Interviewer: The binder covers a largely helical surface of a bacterial DUF86 domain-containing protein, where charged side chains lie beside hydrophobic ones.

The target is: MSERNWRLFLLDIRESASRVLEYAGSMSREEFLGDSKTVDAVIRNLAIIGEAAKKVPADIRRRYPAVEWKKMAGLRDIVVHDYFGIDEDIIWDVVSVKMPELLQQIEWLTGELSST

The starting minibinder, 74 residues long, is: VLTPAEEEAKAARLEPKLREFLREYSLEGHPDFDDWNVDALVASAIWLFSGASDEALAAWLRRFVRRKARERRQ

A model of the two together, with the target as the first chain:
């Protein structure tokens, strides 16, 4: 299949989104923001998501516009260097809302349909 | 929190400033700053620094570009 390279980037996004949920998914906002080890682990995975999003082919990104590709790509450049300048409510929304949503979208994209 | 229309309008104000900074630091034409990546950087900065003024975001963008330029120098 000529599409194997873009699937690998989607698998990287899927894996890293799943790890964010694993690390922080049972935490409250206060617990997450106060746990520097978990924050550091989440930052690393958000950076992986952002780098992989930049590498997904433009035609695949255009086909699935519900995925916020540009915002995900920027996670790499911003979160690694400037995490503490980020609005805490936004980073918590990324972890608690956006990552579960992204995971569902990526699973659907890779040919697996999610049940509601 | 900005609406998508407000985000788009803010991006339209900030993109020319980012391109000015890229010229200032001789990074115009660099592959990390093609049109898609410029759009992505501006959009994500507006999103992740919600509530920041245009001036604060422009200052952040200038610092980002300067850091990229330093990373490339010998």
């Amino acid at each position: 299949m000529s599409e194997r390279n873009w699937r690998l980037f989607l698998l990287d996004i899927r894996e890293s989104a799943s790890r964010v949920l694993e690390y922080a998914g049972s935490m409250s906002r206060e617990e997450f923001l106060g746990d520097s080890k978990t924050v550091d682990a989440v930052i690393r995975n958000l950076a992986i998501i952002g780098e992989a999003a930049k590498k997904v082919p433009a035609d695949i990104r255009r086909r699935y516009p519900a995925v916020e590709w540009k915002k995900m790509a920027g996670l790499r450049d911003i979160v690694v260097h400037d995490y503490f300048g980020i609005d805490e409510d936004i980073i918590w929304d990324v972890v608690s809302v956006k990552m579960p949503e992204l995971l569902q979208q990526i699973e659907w994209l890779t040919g697996e349909l999610s049940s509601t | 929190v900005l609406t998508p229309a407000e985000e788009e309008a803010k991006a339209a104000r900030l993109e020319p400033k980012l391109r000015e900074f890229l010229r200032e630091y001789s990074l115009e034409g660099h592959p990390d700053f093609d049109d898609w990546n410029v759009d992505a950087l501006v959009a994500s900065a507006i999103w992740l620094f919600s509530g920041a003024s245009d001036e604060a975001l422009a200052a952040w963008l200038r610092r980002f570009v300067r850091r990229k330029a330093r990373e490339r120098r010998q």

How are the candidates compared?

Designer: Structures and binding outcomes alike come from computation, with nothing measured at the bench. Each candidate is made from the best one so far, the working design, and compared with it.

Interviewer: What does A40Y do in the binder's second helix?

Designer: It is predicted to impair binding. Alanine rests against target K70. Tyrosine also reaches target K54, A73, G74 and D77, hydrogen bonding to K54 and D77. Those additions don't explain the result, though contacts shift farther along the binder, so the ring may disturb how the helix sits. Alanine stays.

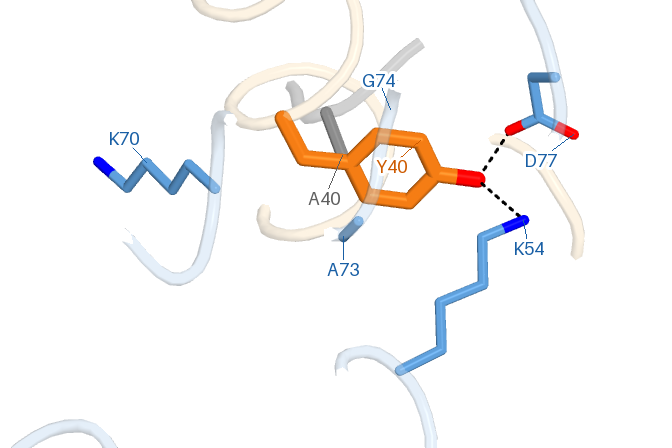
A40Y near target K54, K70 and D77, with the old side chain gray, the new one orange and target residues blue. Throughout, dashed lines are the polar contacts of just the one model drawn; the description keeps to bonds found in a majority of the models.

Interviewer: And N37V, in the same helix?

Designer: That is computed to be strongly unfavorable. Asparagine only grazes target K54, yet with valine the binder cannot be placed reliably. So light a contact doesn't account for so large an effect.

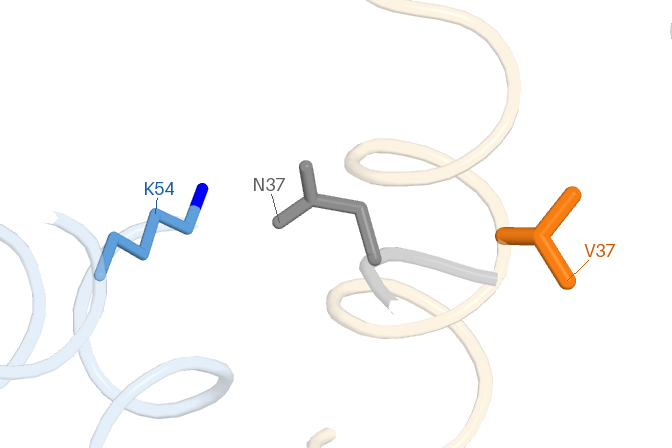
N37V beside target K54, with the variant laid onto the earlier design's pose.

Interviewer: What about R67Q, in the third helix?

Designer: It is predicted to stabilize the complex, and joins the working design. Arginine lies against target H81, whereas glutamine meets target Y83. Elsewhere, binder W47 trades target V94 for L102, and binder L48 trades target I86 for K98, so the benefit may come from a wider resettling.

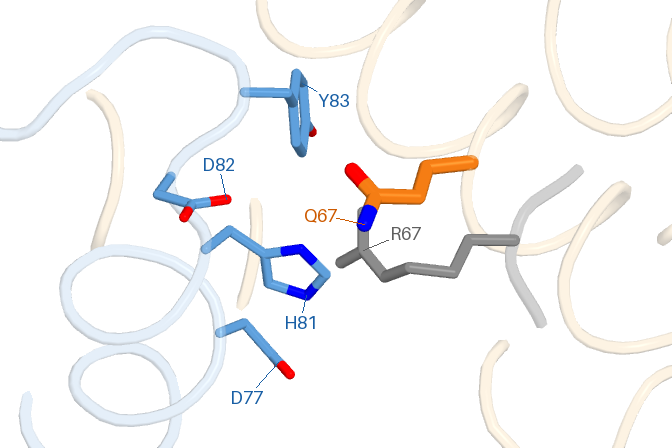
R67Q with target D77, H81, D82 and Y83.

Interviewer: Back in the second helix, how does W47G fare?

Designer: It is predicted to impair binding severely. Tryptophan spans target K71, L75, K98 and L102, where leucines and the hydrocarbon stems of lysines suit a broad ring. With glycine, no dependable binding arrangement emerges. Losing that surface probably matters, and glycine may also loosen the helix.

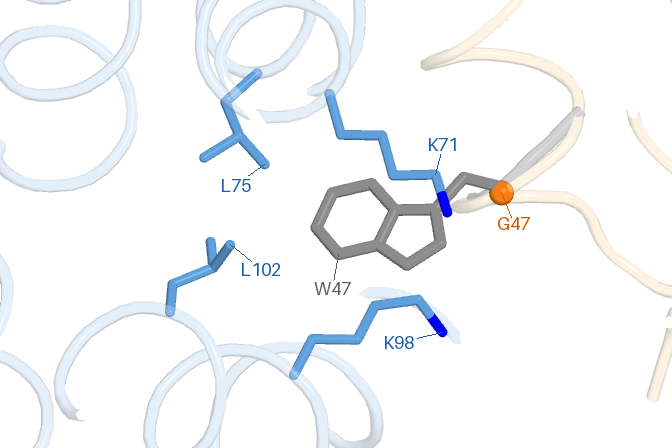
W47G laid onto the earlier design's pose, with target K71, L75, K98 and L102.

Interviewer: And W36D, earlier in that helix?

Designer: The change is computed to be highly unfavorable. Tryptophan nestles against target R61, W69, K70 and A73, while aspartate holds no lasting contact. A negative charge might seem suited to arginine and lysine, but this patch appears to prefer a ring lying against them.

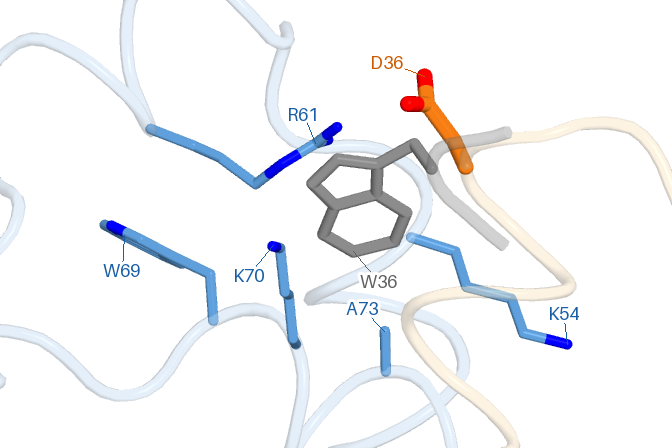
W36D with target R61, W69, K70 and A73.

Interviewer: What happens with S44W?

Designer: It is predicted to destabilize the complex greatly. This second-helix serine sits against target K71 and G74, and with tryptophan the binder's position becomes uncertain. Glycine lets a neighboring helix come very close, so there is probably too little room for such bulk.

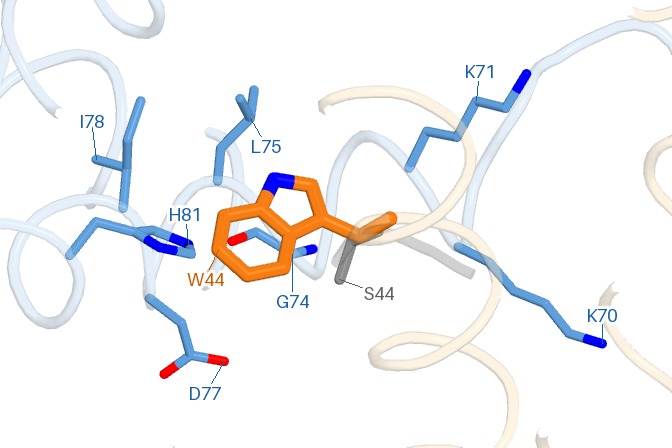
S44W among target K71, G74, L75 and I78.

Interviewer: And S44F at the same position?

Designer: Phenylalanine is predicted to impair binding too, though less severely. It keeps serine's partners and adds target L75 and I78, but binder W36 loses target W69, and binder L48 loses target L75 and K98. The ring may wedge the helices apart, gaining contacts at its neighbors' expense. Serine remains.

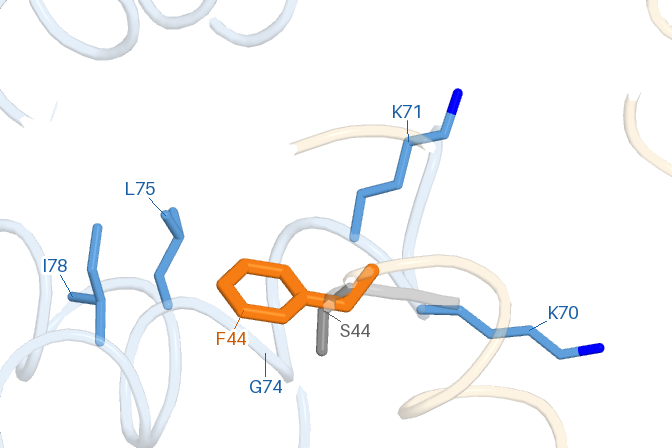
S44F with target K71, G74, L75 and I78.

Interviewer: How does W36T compare with the working design?

Designer: It is computed to be very unfavorable. Threonine keeps no steady hold on target R61, W69, K70 or A73, all of which tryptophan touches. Since a neutral residue suffers as aspartate does, the missing ring is a likelier explanation than charge.

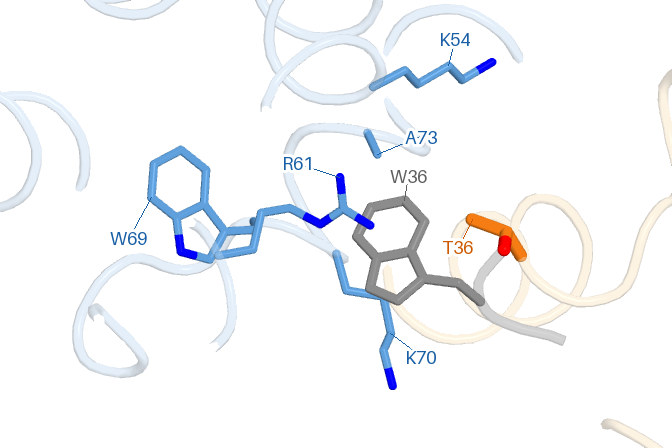
W36T with target R61, W69, K70 and A73.

Interviewer: What about L48W, at the end of the second helix?

Designer: It is predicted to destabilize the complex substantially. Leucine fits against target L75, I78, I90 and K98. Tryptophan exchanges K98 for target L46 and V94, while binder R63 and Q67 lose target F84 and Y83, respectively. The larger group may displace the third helix, a cost that new hydrogen bonds from binder S44 apparently cannot repay.

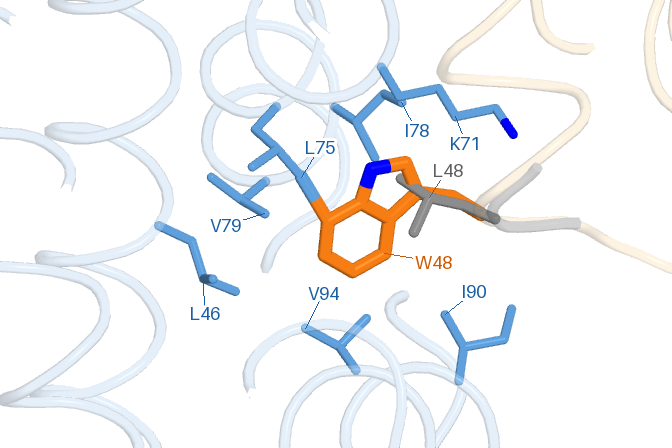
L48W among target L46, L75, I78, I90 and V94.

Interviewer: Suppose S26G, W36F and D39S come together?

Designer: The combination is predicted to improve binding, and all three are carried forward. Binder position 26, in a loop, has no persistent target contact either way. In the second helix, F36 keeps tryptophan's partners, while S39 replaces a salt bridge to target K70 with a hydrogen bond. Binder S44 also gains hydrogen bonds to the backbone of target K70 and K71. No single change can take the credit, but a smaller aromatic ring seems acceptable at position 36.

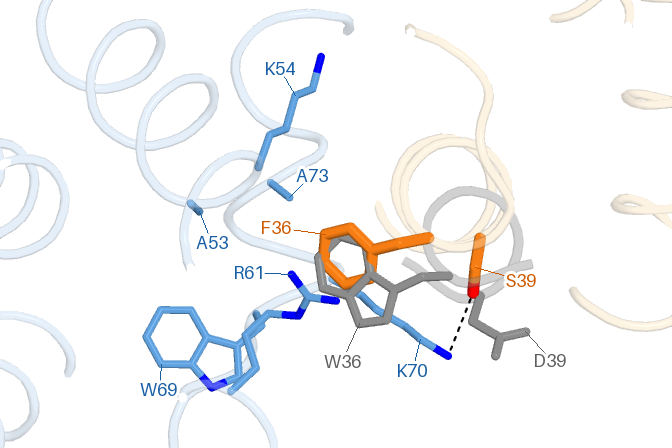
W36F and D39S with target R61, W69, K70 and A73.

Interviewer: What does F49N do, in the loop after the second helix?

Designer: That candidate is computed to be unfavorable. Phenylalanine covers target I78, D82, G85 and I86, whereas asparagine merely brushes target I90. A short polar amide is probably a poor substitute for a ring beside those isoleucines, so phenylalanine stays.

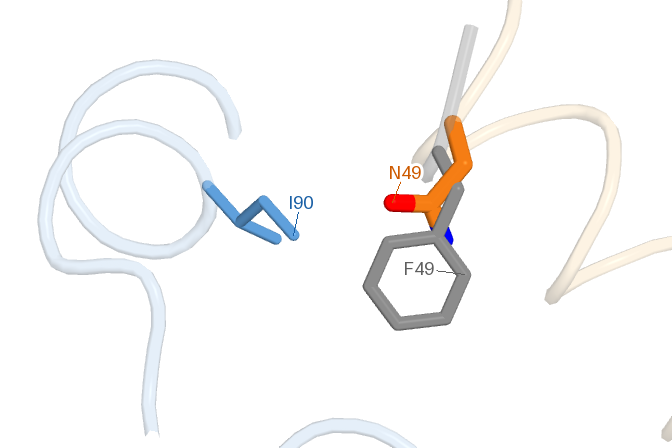
F49N near target I90, with the old binder laid onto the new pose.

Interviewer: And A45L, within the second helix?

Designer: Leucine is predicted to stabilize the complex and enters the working design. Alanine hardly reaches target I78, while leucine settles against it, and binder L41 now meets it as well. Some contacts shift elsewhere, but fuller burial of this hydrophobic side chain is a plausible source of the gain.

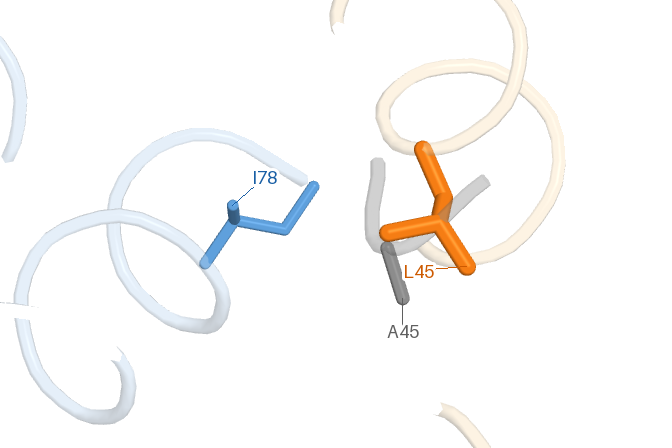
A45L beside target I78.

Interviewer: How about R72A, in the binder's third helix?

Designer: Predicted binding is essentially unchanged. Neither side chain engages the target consistently, which fits that result. Binder W60 gains a hydrogen bond to target D82 and binder F49 loses target I78, with no clear net effect. The working design keeps arginine.

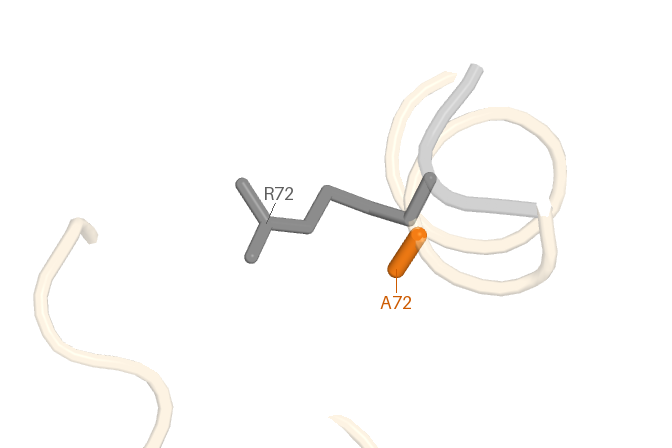
R72A, with no target residue close enough to be drawn.

Interviewer: What follows from L45F?

Designer: It is predicted to impair binding. Phenylalanine still touches target I78 and adds target F84, but binder L41 and W60 both lose I78, and binder S44 no longer rests against target K71. Leucine is retained, and seems long enough to reach I78 without crowding out its neighbors.

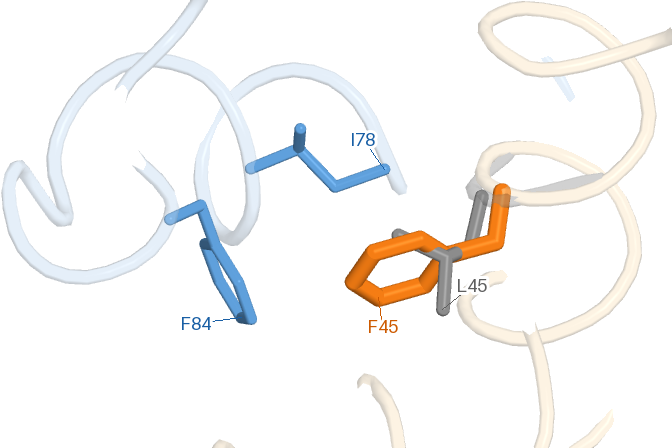
L45F with target I78 and F84.

Interviewer: And A40H, L41F and S44Q together, all in the second helix?

Designer: This set is computed to be strongly unfavorable. Beforehand, binder A40 touches target K70 and A73, binder L41 touches target I78, and binder S44 hydrogen bonds to the target backbone at K70, K71 and G74. Afterward, there is no trustworthy placement to inspect. Crowding would fit the earlier results at positions 40 and 44, but the changes cannot be judged separately.

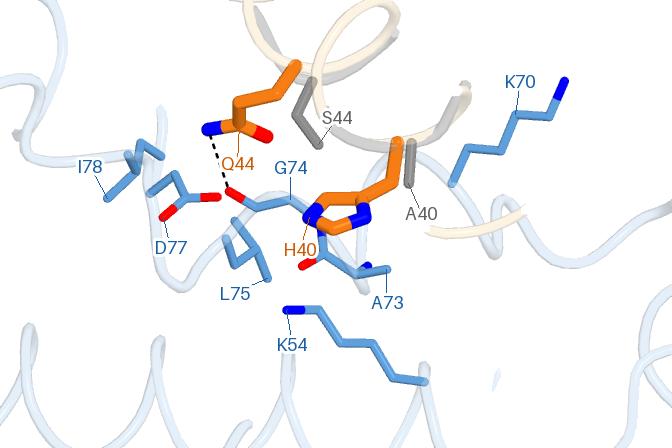
S44Q and A40H near target K70, A73, G74 and D77.

Interviewer: What does K68Q do in the third helix?

Designer: It is predicted to destabilize the complex. Lysine only skims target H81, and glutamine has no regular partner. Binder W47 loses target L102 and binder L48 loses target K98, though the local contacts don't show why.

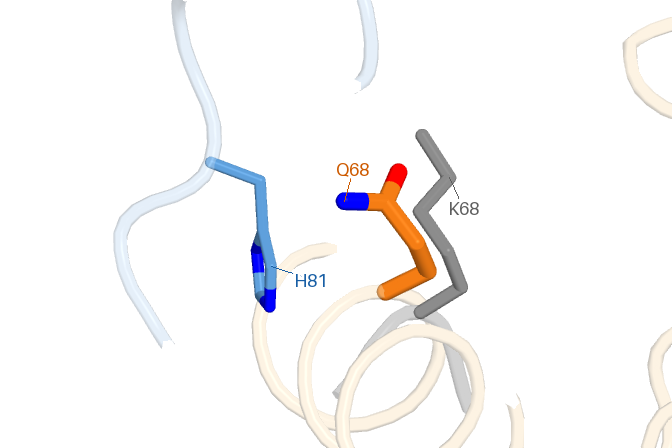
K68Q near target H81.

Interviewer: Which candidate comes out best overall?

Designer: The one carrying S26G, W36F, D39S, A45L and R67Q, which together are predicted to improve binding greatly over the start.

Its sequence is: VLTPAEEEAKAARLEPKLREFLREYGLEGHPDFDDFNVSALVASLIWLFSGASDEALAAWLRRFVRQKARERRQ

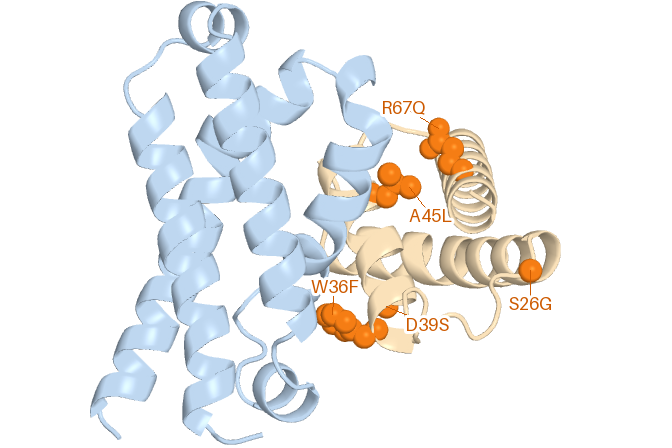
The whole final complex, with the target pale blue, the binder pale orange and side chains that differ from the start as orange spheres.

Interviewer: So what does this target want from a binder?

Designer: The predictions favor an interface carried by the binder's second helix, with large hydrophobic side chains flanking small ones. Position 36 suits an aromatic ring against target R61, K70 and A73. Farther along, binder W47 and L48 cover the region around target L75 and K98. Target I78 is surrounded by binder L41, L45, L48, F49 and W60, with leucine preferred over alanine or phenylalanine at 45.

In between, the predictions favor small residues at binder positions 40 and 44, where serine can hydrogen bond to the target backbone. Among the polar contacts, binder E7 forms a salt bridge with target K71, and binder S39 hydrogen bonds to target K70. In the third helix, glutamine is favored at 67 and lysine at 68, for less clear reasons.

The binder changes to avoid, by these predictions, are removing the rings at 36, 47 or 49, putting valine in place of N37, and introducing bulky aromatics at 40, 44, 45 or 48, even when they touch more of the target.